# Reshaping a nanobody against an AbiEi antitoxin domain protein

The binder covers a surface where nonpolar helix side chains lie beside loops bearing aromatic and polar residues. This surface belongs to the target, an AbiEi antitoxin C-terminal domain-containing protein from the Microgenomates group. The binder is a nanobody, with three variable loops, CDR1 to CDR3, on a supporting framework.

Target sequence: MENDLILQLYKKPETVFSIHEISQIFPSISLESLRDRLYYFTKAGKIKHPHHGIYTKETYSPLELANKIYTPSYISLETVLSLGGMVFQHYERIFAVSYLTRSITVEEAKIQYRRIRKDILTNMEGIEPKTGHFIASLERAFLDAVYIYKNYHFDNLSVLNWEKTHEIMEIYKSAILEKRVDWYYKQFKEDYNEH

Starting nanobody: QVQLVESGGALVQPGGSLRLSCAASGFISSIDSMRWYRQAPGKEREWVAGIGTKNGYTSYEDSVKGRFTISRDDARNTVYLQMNSLKPEDTAVYYCAAASLEPLDTTGLGWYWGQGTQVTVSS

A model of the two together, with the target as the first chain:
């Protein structure tokens, strides 16, 4: 039973688990008993407990951590923009979109959440499910940034799929966003057509 | 999975020139962008220059514009940083970086870093 719990968690491809997720994996174990067992496994060094209600394998993904601490959430903004080459600056901080704006540090992970309107937050268009987390496409991350930051400088607009951007843009239901996106599109056309 | 090896760092006099190289190997088909960063002692790592992988679009941090040039040799999977008119404030460890939206290792956040190469501009 004890070794079965740890074995089942380590068999999973995910590296970060909420207490609620663990409870659903083992529905026959009471939440009180589960907390006691997880406490002893943490003390024994078999798992980590880096945040309230969050348990991890010894090596874990900070992206999964960001997705599990505040839910619903998805990885977006500078984290995706930088990986996709729209922004060249590197950020140690992980950027996510959720129902609140908050900065947290958990062990070495620095995480910034930005609030977005609920109907946008829960719409999965342009959001990709990965092992243990959700992440925005480049186009969705661009739209989140333009919507939230309003005035933002992108280093390279040429990697963006504009047809996909215009499709996803519809979920924001914002004439102001459409105007901003049109401005960036004109900048792209000007820069790209110079060659 | 992806290895980056920088070379070309040296001690130079103010006004001198250096060319840094960054050779990429391993699972390089997954790389979406490559860039140069630098870190001076006691300072945060800062972006220096970037190059887009599709059309060769380049961008530079303001303090290096007109002095530094980033370029890419696709056949050799190598990115270069030509540094001219070097100043003492350019002294730093220079890092090459690659980023992937589809990393094989989910714990690495999709970033790959070289070990760095030291550039020292001595007055």
């Amino acid at each position: 039973m004890e070794n079965d719990l740890i074995l089942q968690l380590y068999k999973k491809p995910e590296t970060v688990f909420s207490i609620h997720e663990i409870s659903q994996i083992f529905p026959s174990i009471s939440l009180e008993s589960l907390r006691d067992r997880l406490y002893y496994f943490t003390k024994a060094g078999k798992i980590k407990h880096p945040h309230h209600g969050i348990y991890t394998k010894e090596t874990y993904s900070p992206l999964e951590l960001a997705n599990k601490i505040y839910t619903p959430s998805y990885i977006s903004l500078e984290t995706v923009l930088s990986l996709g080459g729209m922004v060249f600056q590197h950020y140690e901080r992980i950027f996510a979109v959720s129902y609140l704006t908050r900065s947290i540090t958990v062990e070495e992970a620095k995480i910034q959440y930005r609030r977005i309107r609920k109907d946008i937050l829960t719409n999965m268009e342009g959001i990709e499910p990965k092992t243990g987390h959700f992440i925005a496409s480049l186009e969705r991350a661009f739209l989140d940034a333009v919507y939230i930051y309003k005035n933002y400088h992108f280093d390279n607009l040429s990697v963006l799929n504009w047809e996909k951007t215009h499709e996803i843009m519809e979920i924001y239901k914002s004439a102001i966003l459409e105007k901003r996106v049109d401005w960036y599109y004109k900048q792209f056309k000007e820069d790209y057509n110079e060659h | 999975q992806v290895q980056l090896v920088e070379s070309g760092g040296a001690l130079v006099q103010p006004g001198g020139s250096l060319r840094l190289s960054c050779a990429a190997s391993g699972f390089i088909s997954s790389i979406d962008s490559m860039r140069w960063y630098r870190q001076a002692p006691g300072k945060e790592r800062e972006w220096v220059a970037g190059i887009g992988t599709k059309n060769g679009y380049t961008s530079y941090e303001d303090s290096v514009k007109g002095r530094f040039t980033i370029s890419r040799d696709d056949a050799r999977n190598t990115v270069y940083l030509q540094m001219n008119s070097l100043k003492p404030e350019d002294t730093a460890v220079y890092y090459c970086a690659a980023a992937s939206l589809e990393p094989l290792d989910t714990t690495g956040l999709g970033w790959y870093w070289g070990q760095g190469t030291q550039v020292t501009v001595s007055s």

Residues are numbered sequentially along each chain, not by an antibody scheme. Every structure and binding outcome here is computed, and nothing is measured.

Variant 1. L109V/W111F shrinks two CDR3 residues: L109 rests on target P62, L63 and I94, and W111 on target S82, L83 and H90. The predicted binding verdict is neutral, so the starting design stays. V109 keeps all three partners, while F111 keeps only H90. Somewhat smaller hydrophobic side chains apparently suffice here.

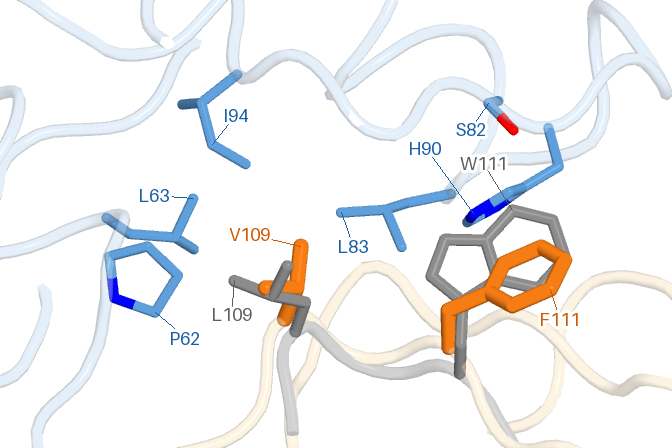
L109V/W111F near target P62, L63, L83 and H90, with old side chains gray, new ones orange and target residues blue. Dashes in these pictures mark polar contacts in a single prediction; some don't hold up in repeat predictions, and the text doesn't count them.

Variant 2. L101A/T107D/W111F repeats the W111 swap and alters two other CDR3 residues: L101, against target L83 and G84, and T107, against target T59. The modelled interface is plausibly far less stable. A101 only grazes L83, D107 has no lasting partner, F111 retains just L83, and binder L109 loses target P62. Thinner hydrophobic packing is a likely cause, though no swap is isolated.

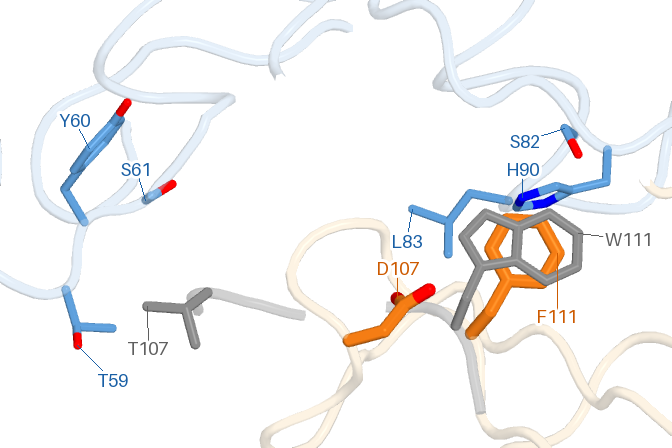
W111F and T107D with target T59, S82, L83 and H90.

Variant 3. S59Y/L101T/T106H changes L101 again, along with CDR2's S59, which lies against target F88, and CDR3's T106, which brushes target S61. If these swaps are introduced, binding is expected to weaken. Y59 adds target N156, but T101 holds only target L83 and H106 has no steady contact. Binder R35 loses hydrogen bonds to target S82 and F88, which may contribute.

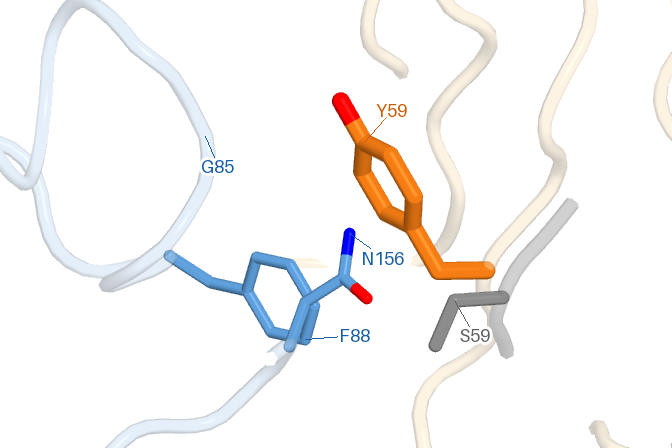
S59Y near target G85, F88 and N156, with the old binder laid onto the new pose.

Variant 4. R35W/A99V/T106Y replaces CDR1's R35, which hydrogen-bonds to the backbone of target S82, V87 and F88, together with T106 and CDR3's A99, which touches target L83. Our model suggests that this greatly hinders recognition of the target. The binder cannot be placed reliably, so its new contacts are unknown. Tryptophan cannot reproduce arginine's fan of hydrogen bonds, a plausible cause, although the other swaps may share the blame.

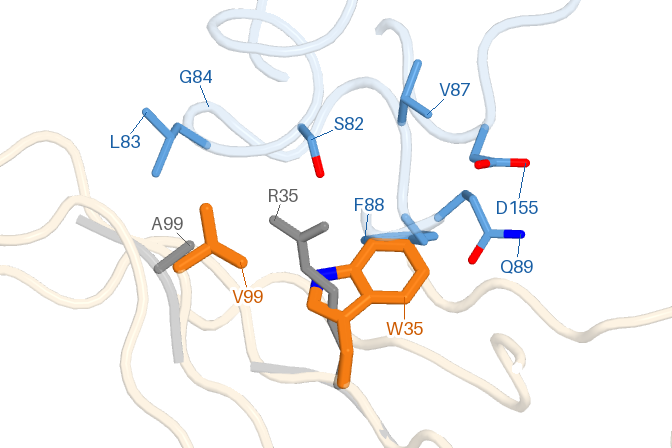
R35W and A99V laid onto the earlier design's pose, near target S82, L83, V87 and F88.

Variant 5. K54E/T106H/T107V reverses the charge of CDR2's K54, which has no regular partner, and replaces the threonines beside target S61 and T59. For this variant, predicted affinity declines. H106 reaches target T131, but V107 only skims T59 and binder L109 loses target I94. The new contact may not repay the lost packing.

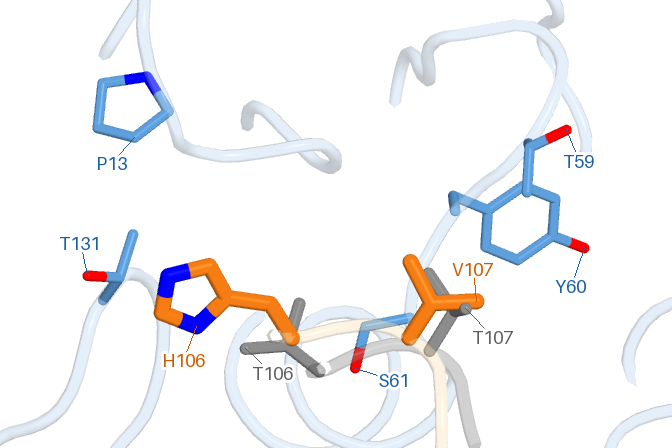
T106H and T107V with target T59, S61 and T131.

Variant 6. Y57Q/L109F alters CDR2's Y57, which hydrogen-bonds to the backbone of target D155 and leans on N156, and enlarges L109 in its hydrophobic patch. The computed verdict on binding is unfavorable. Q57 keeps N156 without the hydrogen bond, and F109 sits on target S61 and P62, away from L63 and I94. A rigid ring may fit this patch less well than leucine or valine.

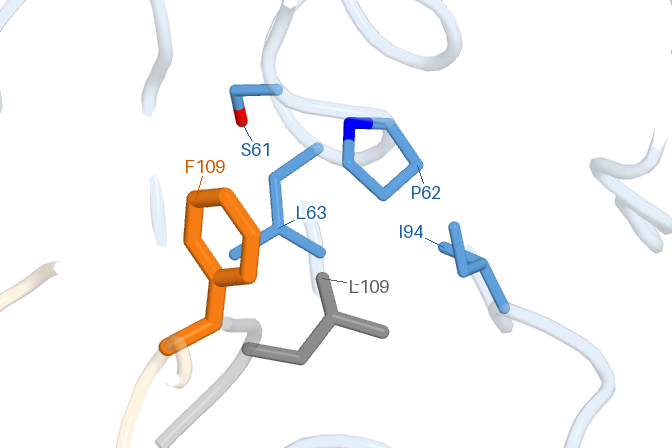
L109F with target S61, P62, L63 and I94.

Variant 7. S33T/S59I/L109R changes CDR1's S33, in light contact with target G85, plus S59 beside target F88 and L109 on target P62, L63 and I94. The predicted interface is plausibly less stable. I59 adds target N156, but neither T33 nor R109 holds a contact, and binder N55 loses its hydrogen bond to target S158. A charge probably suits leucine's nonpolar site poorly.

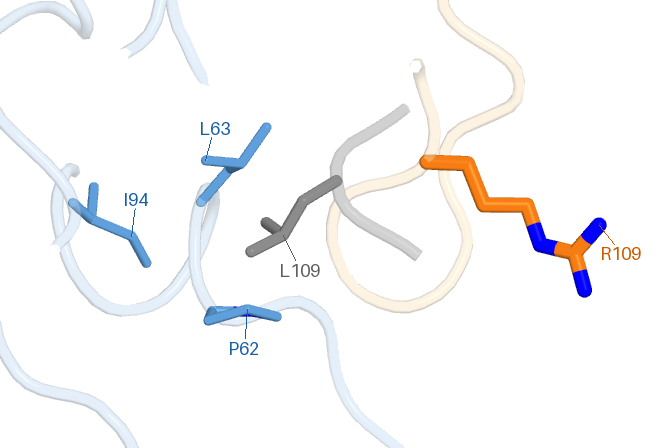
L109R with target P62, L63 and I94.

Variant 8. W111L alone removes the aromatic side chain lying across target S82, L83 and H90. With this swap, binding is predicted to weaken. L111 scarcely reaches L83 and H90, and binder R35 loses its hydrogen bond to target V87. Since phenylalanine is tolerated in variant 1, this position seems to need a broad, flat ring.

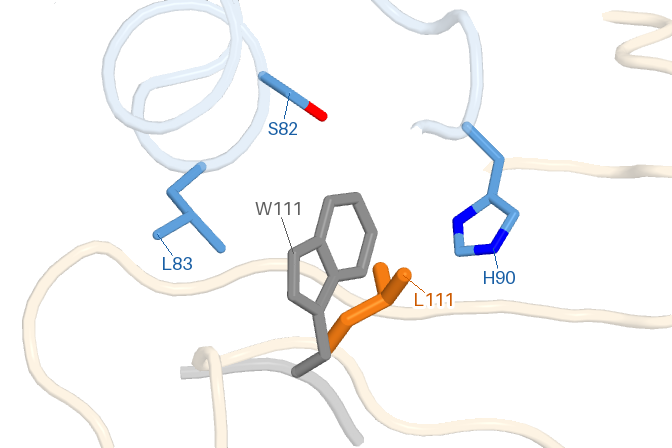
W111L with target S82, L83 and H90.

Variant 9. G52S adds a small side chain to a CDR2 glycine that grazes target F88. Our model suggests that it enhances recognition, making this the best design so far. S52 lightly touches target F88, N156 and V159. Serine may fill a little space or restrain the loop, but such faint contacts do not settle the reason.

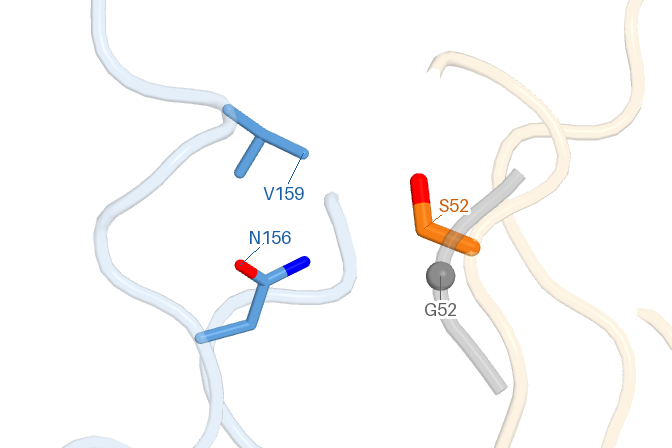
G52S with target N156 and V159.

Variant 10. K54I/S59T, made with G52S in place, changes CDR2 residues that brush target V159 and rest on target F88, respectively. Computed affinity declines. I54 has no steady partner, T59 keeps F88, and binder T106 gains contacts with target S61 and L63. These contacts do not explain the decline.

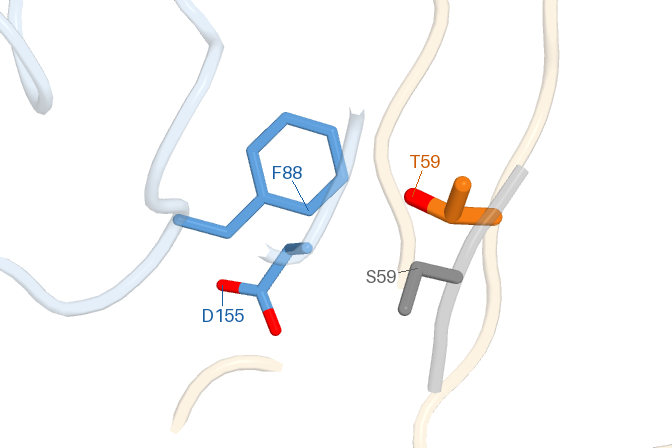
S59T with target F88 and D155.

Variant 11. G50A/W111F adds a methyl group to CDR2's G50, just within reach of target F88, and trims the ring on target S82, L83 and H90. The predicted verdict is favorable, and both swaps join G52S in the best design so far. A50 now presses against F88 and F111 against L83, although binder R35 loses its hydrogen bond to F88. The methyl may fill a gap, but it is not tested alone.

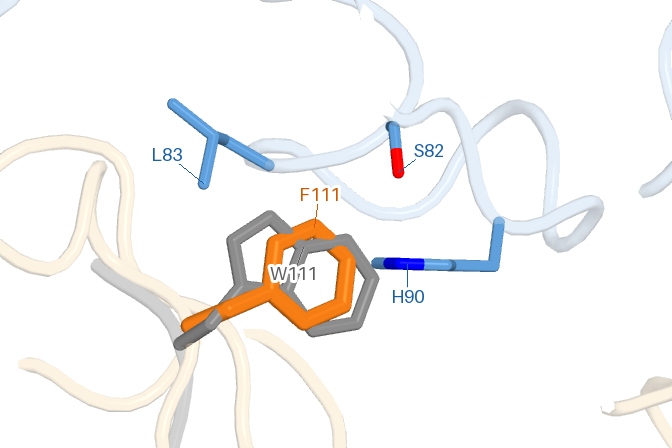
W111F with target S82, L83 and H90.

Variant 12. Y57F/T107D changes Y57, now against target N156 and Y192, and T107, now skimming target Y60, S61 and P62. The modelled interface is plausibly as stable as before, and neither swap is kept. F57 retains N156, while D107 makes no lasting contact. The tyrosine has no hydrogen bond to the target at this stage, which may make its hydroxyl dispensable.

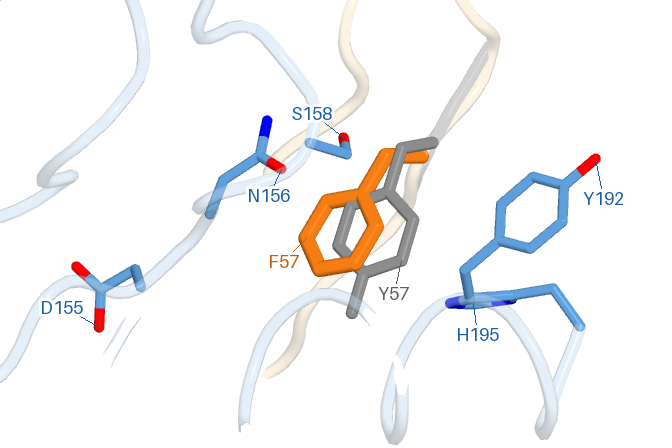
Y57F with target D155, N156 and Y192.

Variant 13. I28T replaces a CDR1 residue with no steady target contact. If it is introduced, binding is expected to stay about the same, so it is not carried forward. T28 finds no partner either, which probably explains the indifference.

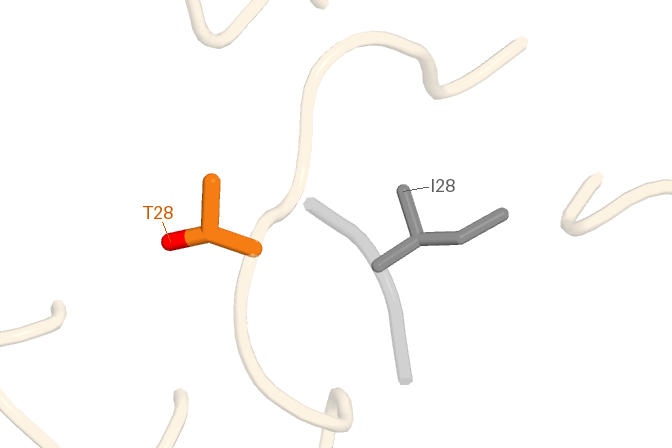
I28T, with the old binder laid onto the new pose and no target residue close enough to draw.

Variant 14. I28T/A50G/L101A repeats that swap, removes the methyl against target F88, and shortens L101, now covering target V80, L83 and G84. Our model suggests that this severely hinders recognition. G50 and A101 barely reach F88 and L83, respectively, and binder N55 loses its hydrogen bond to the backbone of target S158. As I28T alone is neutral, lost packing at the other two positions is the likely cause.

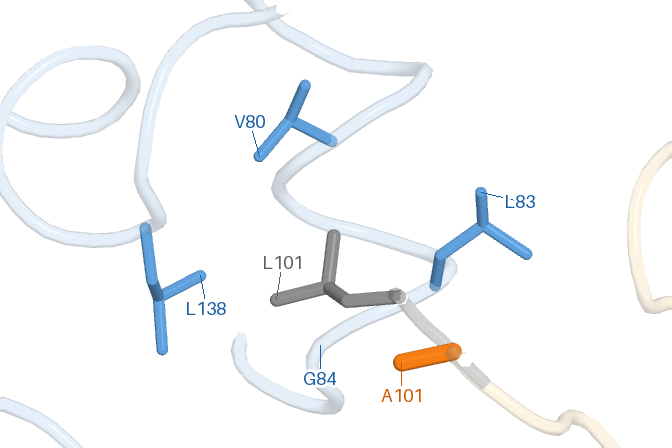
L101A with target V80, L83, G84 and L138.

Variant 15. S52G/D105P/T107L removes the serine grazing target N156 and V159, and replaces CDR3's unengaged D105 and the T107 near target Y60 to P62. Predicted affinity holds steady, and the best design so far stands. None of the new residues holds a contact. Binder N55 loses its hydrogen bonds to target S158, while binder Y57 trades target Y192 for F88 and V159. Gains elsewhere may offset losing the serine.

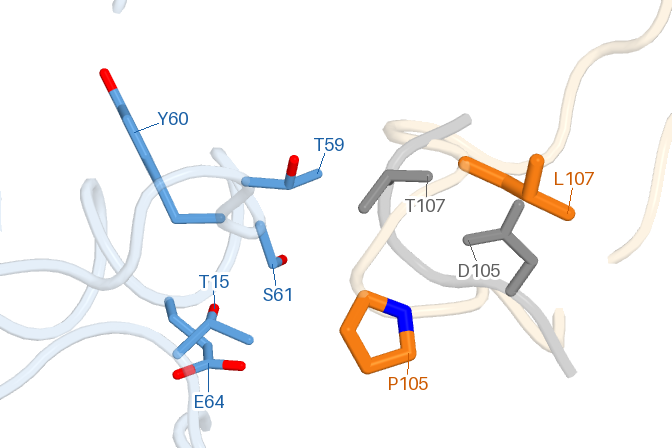
T107L and D105P with target T59, Y60, S61 and E64.

Variant 16. I28T/Y57F pairs the peripheral CDR1 swap with removal of the hydroxyl from the ring on target N156 and Y192. The computed verdict is neutral, and nothing is carried forward. T28 remains free and F57 keeps both partners, again suggesting that the ring does the work.

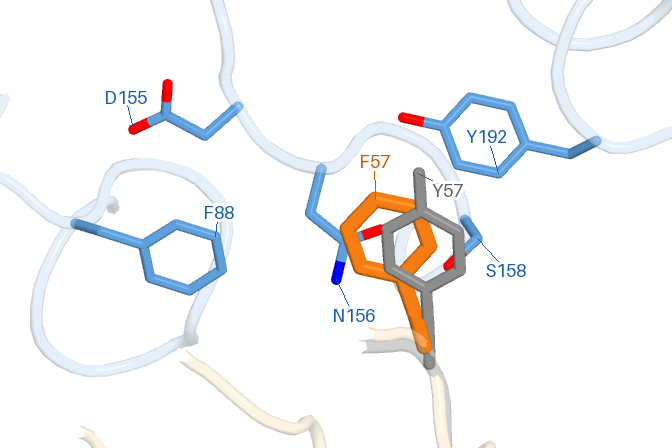
Y57F with target F88, N156 and Y192.

Variant 17. L101Y puts an aromatic side chain where leucine covers target V80, L83 and G84. The predicted interface is plausibly less stable. Y101 keeps V80, reaches target I135 and hydrogen-bonds to the backbone of target A136, while binder E102 gains a salt bridge to target K130. However, Y101 leaves L83 and G84, and that close fit may be worth more than the additions.

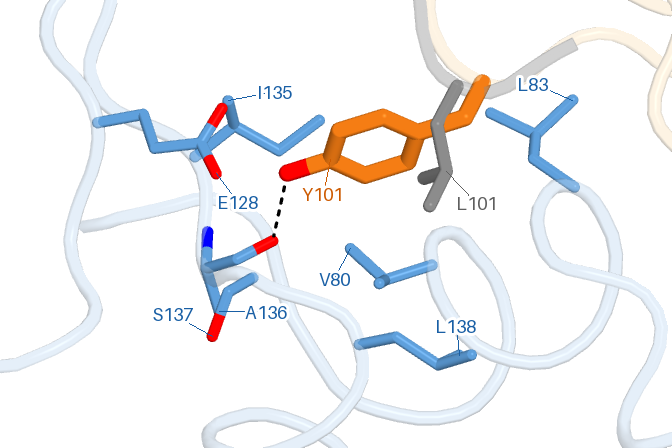
L101Y with target V80, L83, I135 and A136.

Variant 18. Y57F/P103L/T107D revisits Y57, on target N156 and Y192, and the lightly engaged T107, and also replaces CDR3's P103, which has no steady partner. With these swaps, binding is predicted to improve, and all three are kept. F57 lies against target D155 and N156, while L103 and D107 hold no contacts. Binder L104 newly meets target L63 and T79, and binder R35 regains its hydrogen bond to target F88. Only P103L separates this from variant 12, so removing proline plausibly lets the loop seat its neighboring leucine.

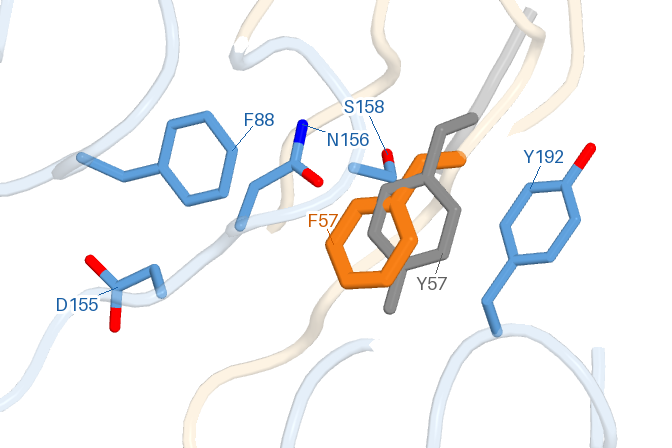
Y57F with target F88, D155, N156 and Y192.

The overall best design is variant 18, which carries G50A/G52S/Y57F/P103L/T107D/W111F. It is predicted to bind far better than the starting nanobody, with a confidently modelled interface.

Final nanobody: QVQLVESGGALVQPGGSLRLSCAASGFISSIDSMRWYRQAPGKEREWVAAISTKNGFTSYEDSVKGRFTISRDDARNTVYLQMNSLKPEDTAVYYCAAASLELLDTDGLGFYWGQGTQVTVSS

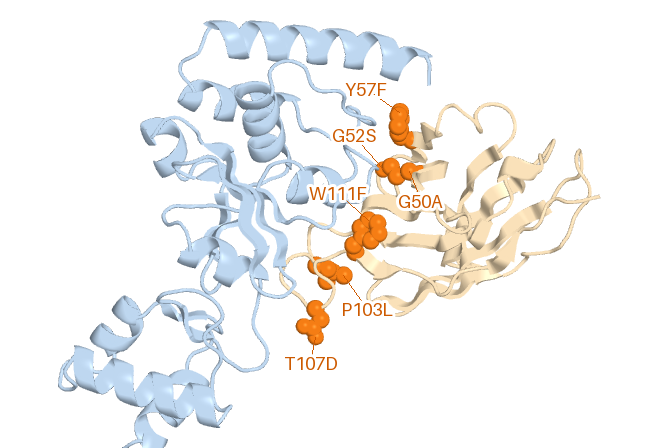
The final complex, with the target pale blue, the binder pale orange and side chains that differ from the start as orange spheres.

The predictions favor a binder that encloses target F88 and bonds to the backbone around it. Binder R35 and Y37 supply the hydrogen bonds, while W47, A50 and S59 pack around that residue. Nearby, the favored binder has serine at 52, N55 bonding to target S158, and an aromatic ring at 57 against target N156. Around target L83, the predictions favor fitted hydrophobic side chains: leucine at binder position 101, an aromatic at 111, and a loop that lets L104 reach the surface. Leucine or valine at 109 suits target P62 and L63, while binder Y37 and W113 cover target H90.

The predictions argue most directly against tyrosine at 101 and leucine at 111. Evidence from combined swaps also discourages shrinking L101, replacing R35, enlarging S59, or putting a ring or a charge at 109. Extra contacts are a poor guide when they cost the modelled fit around target L83 and F88.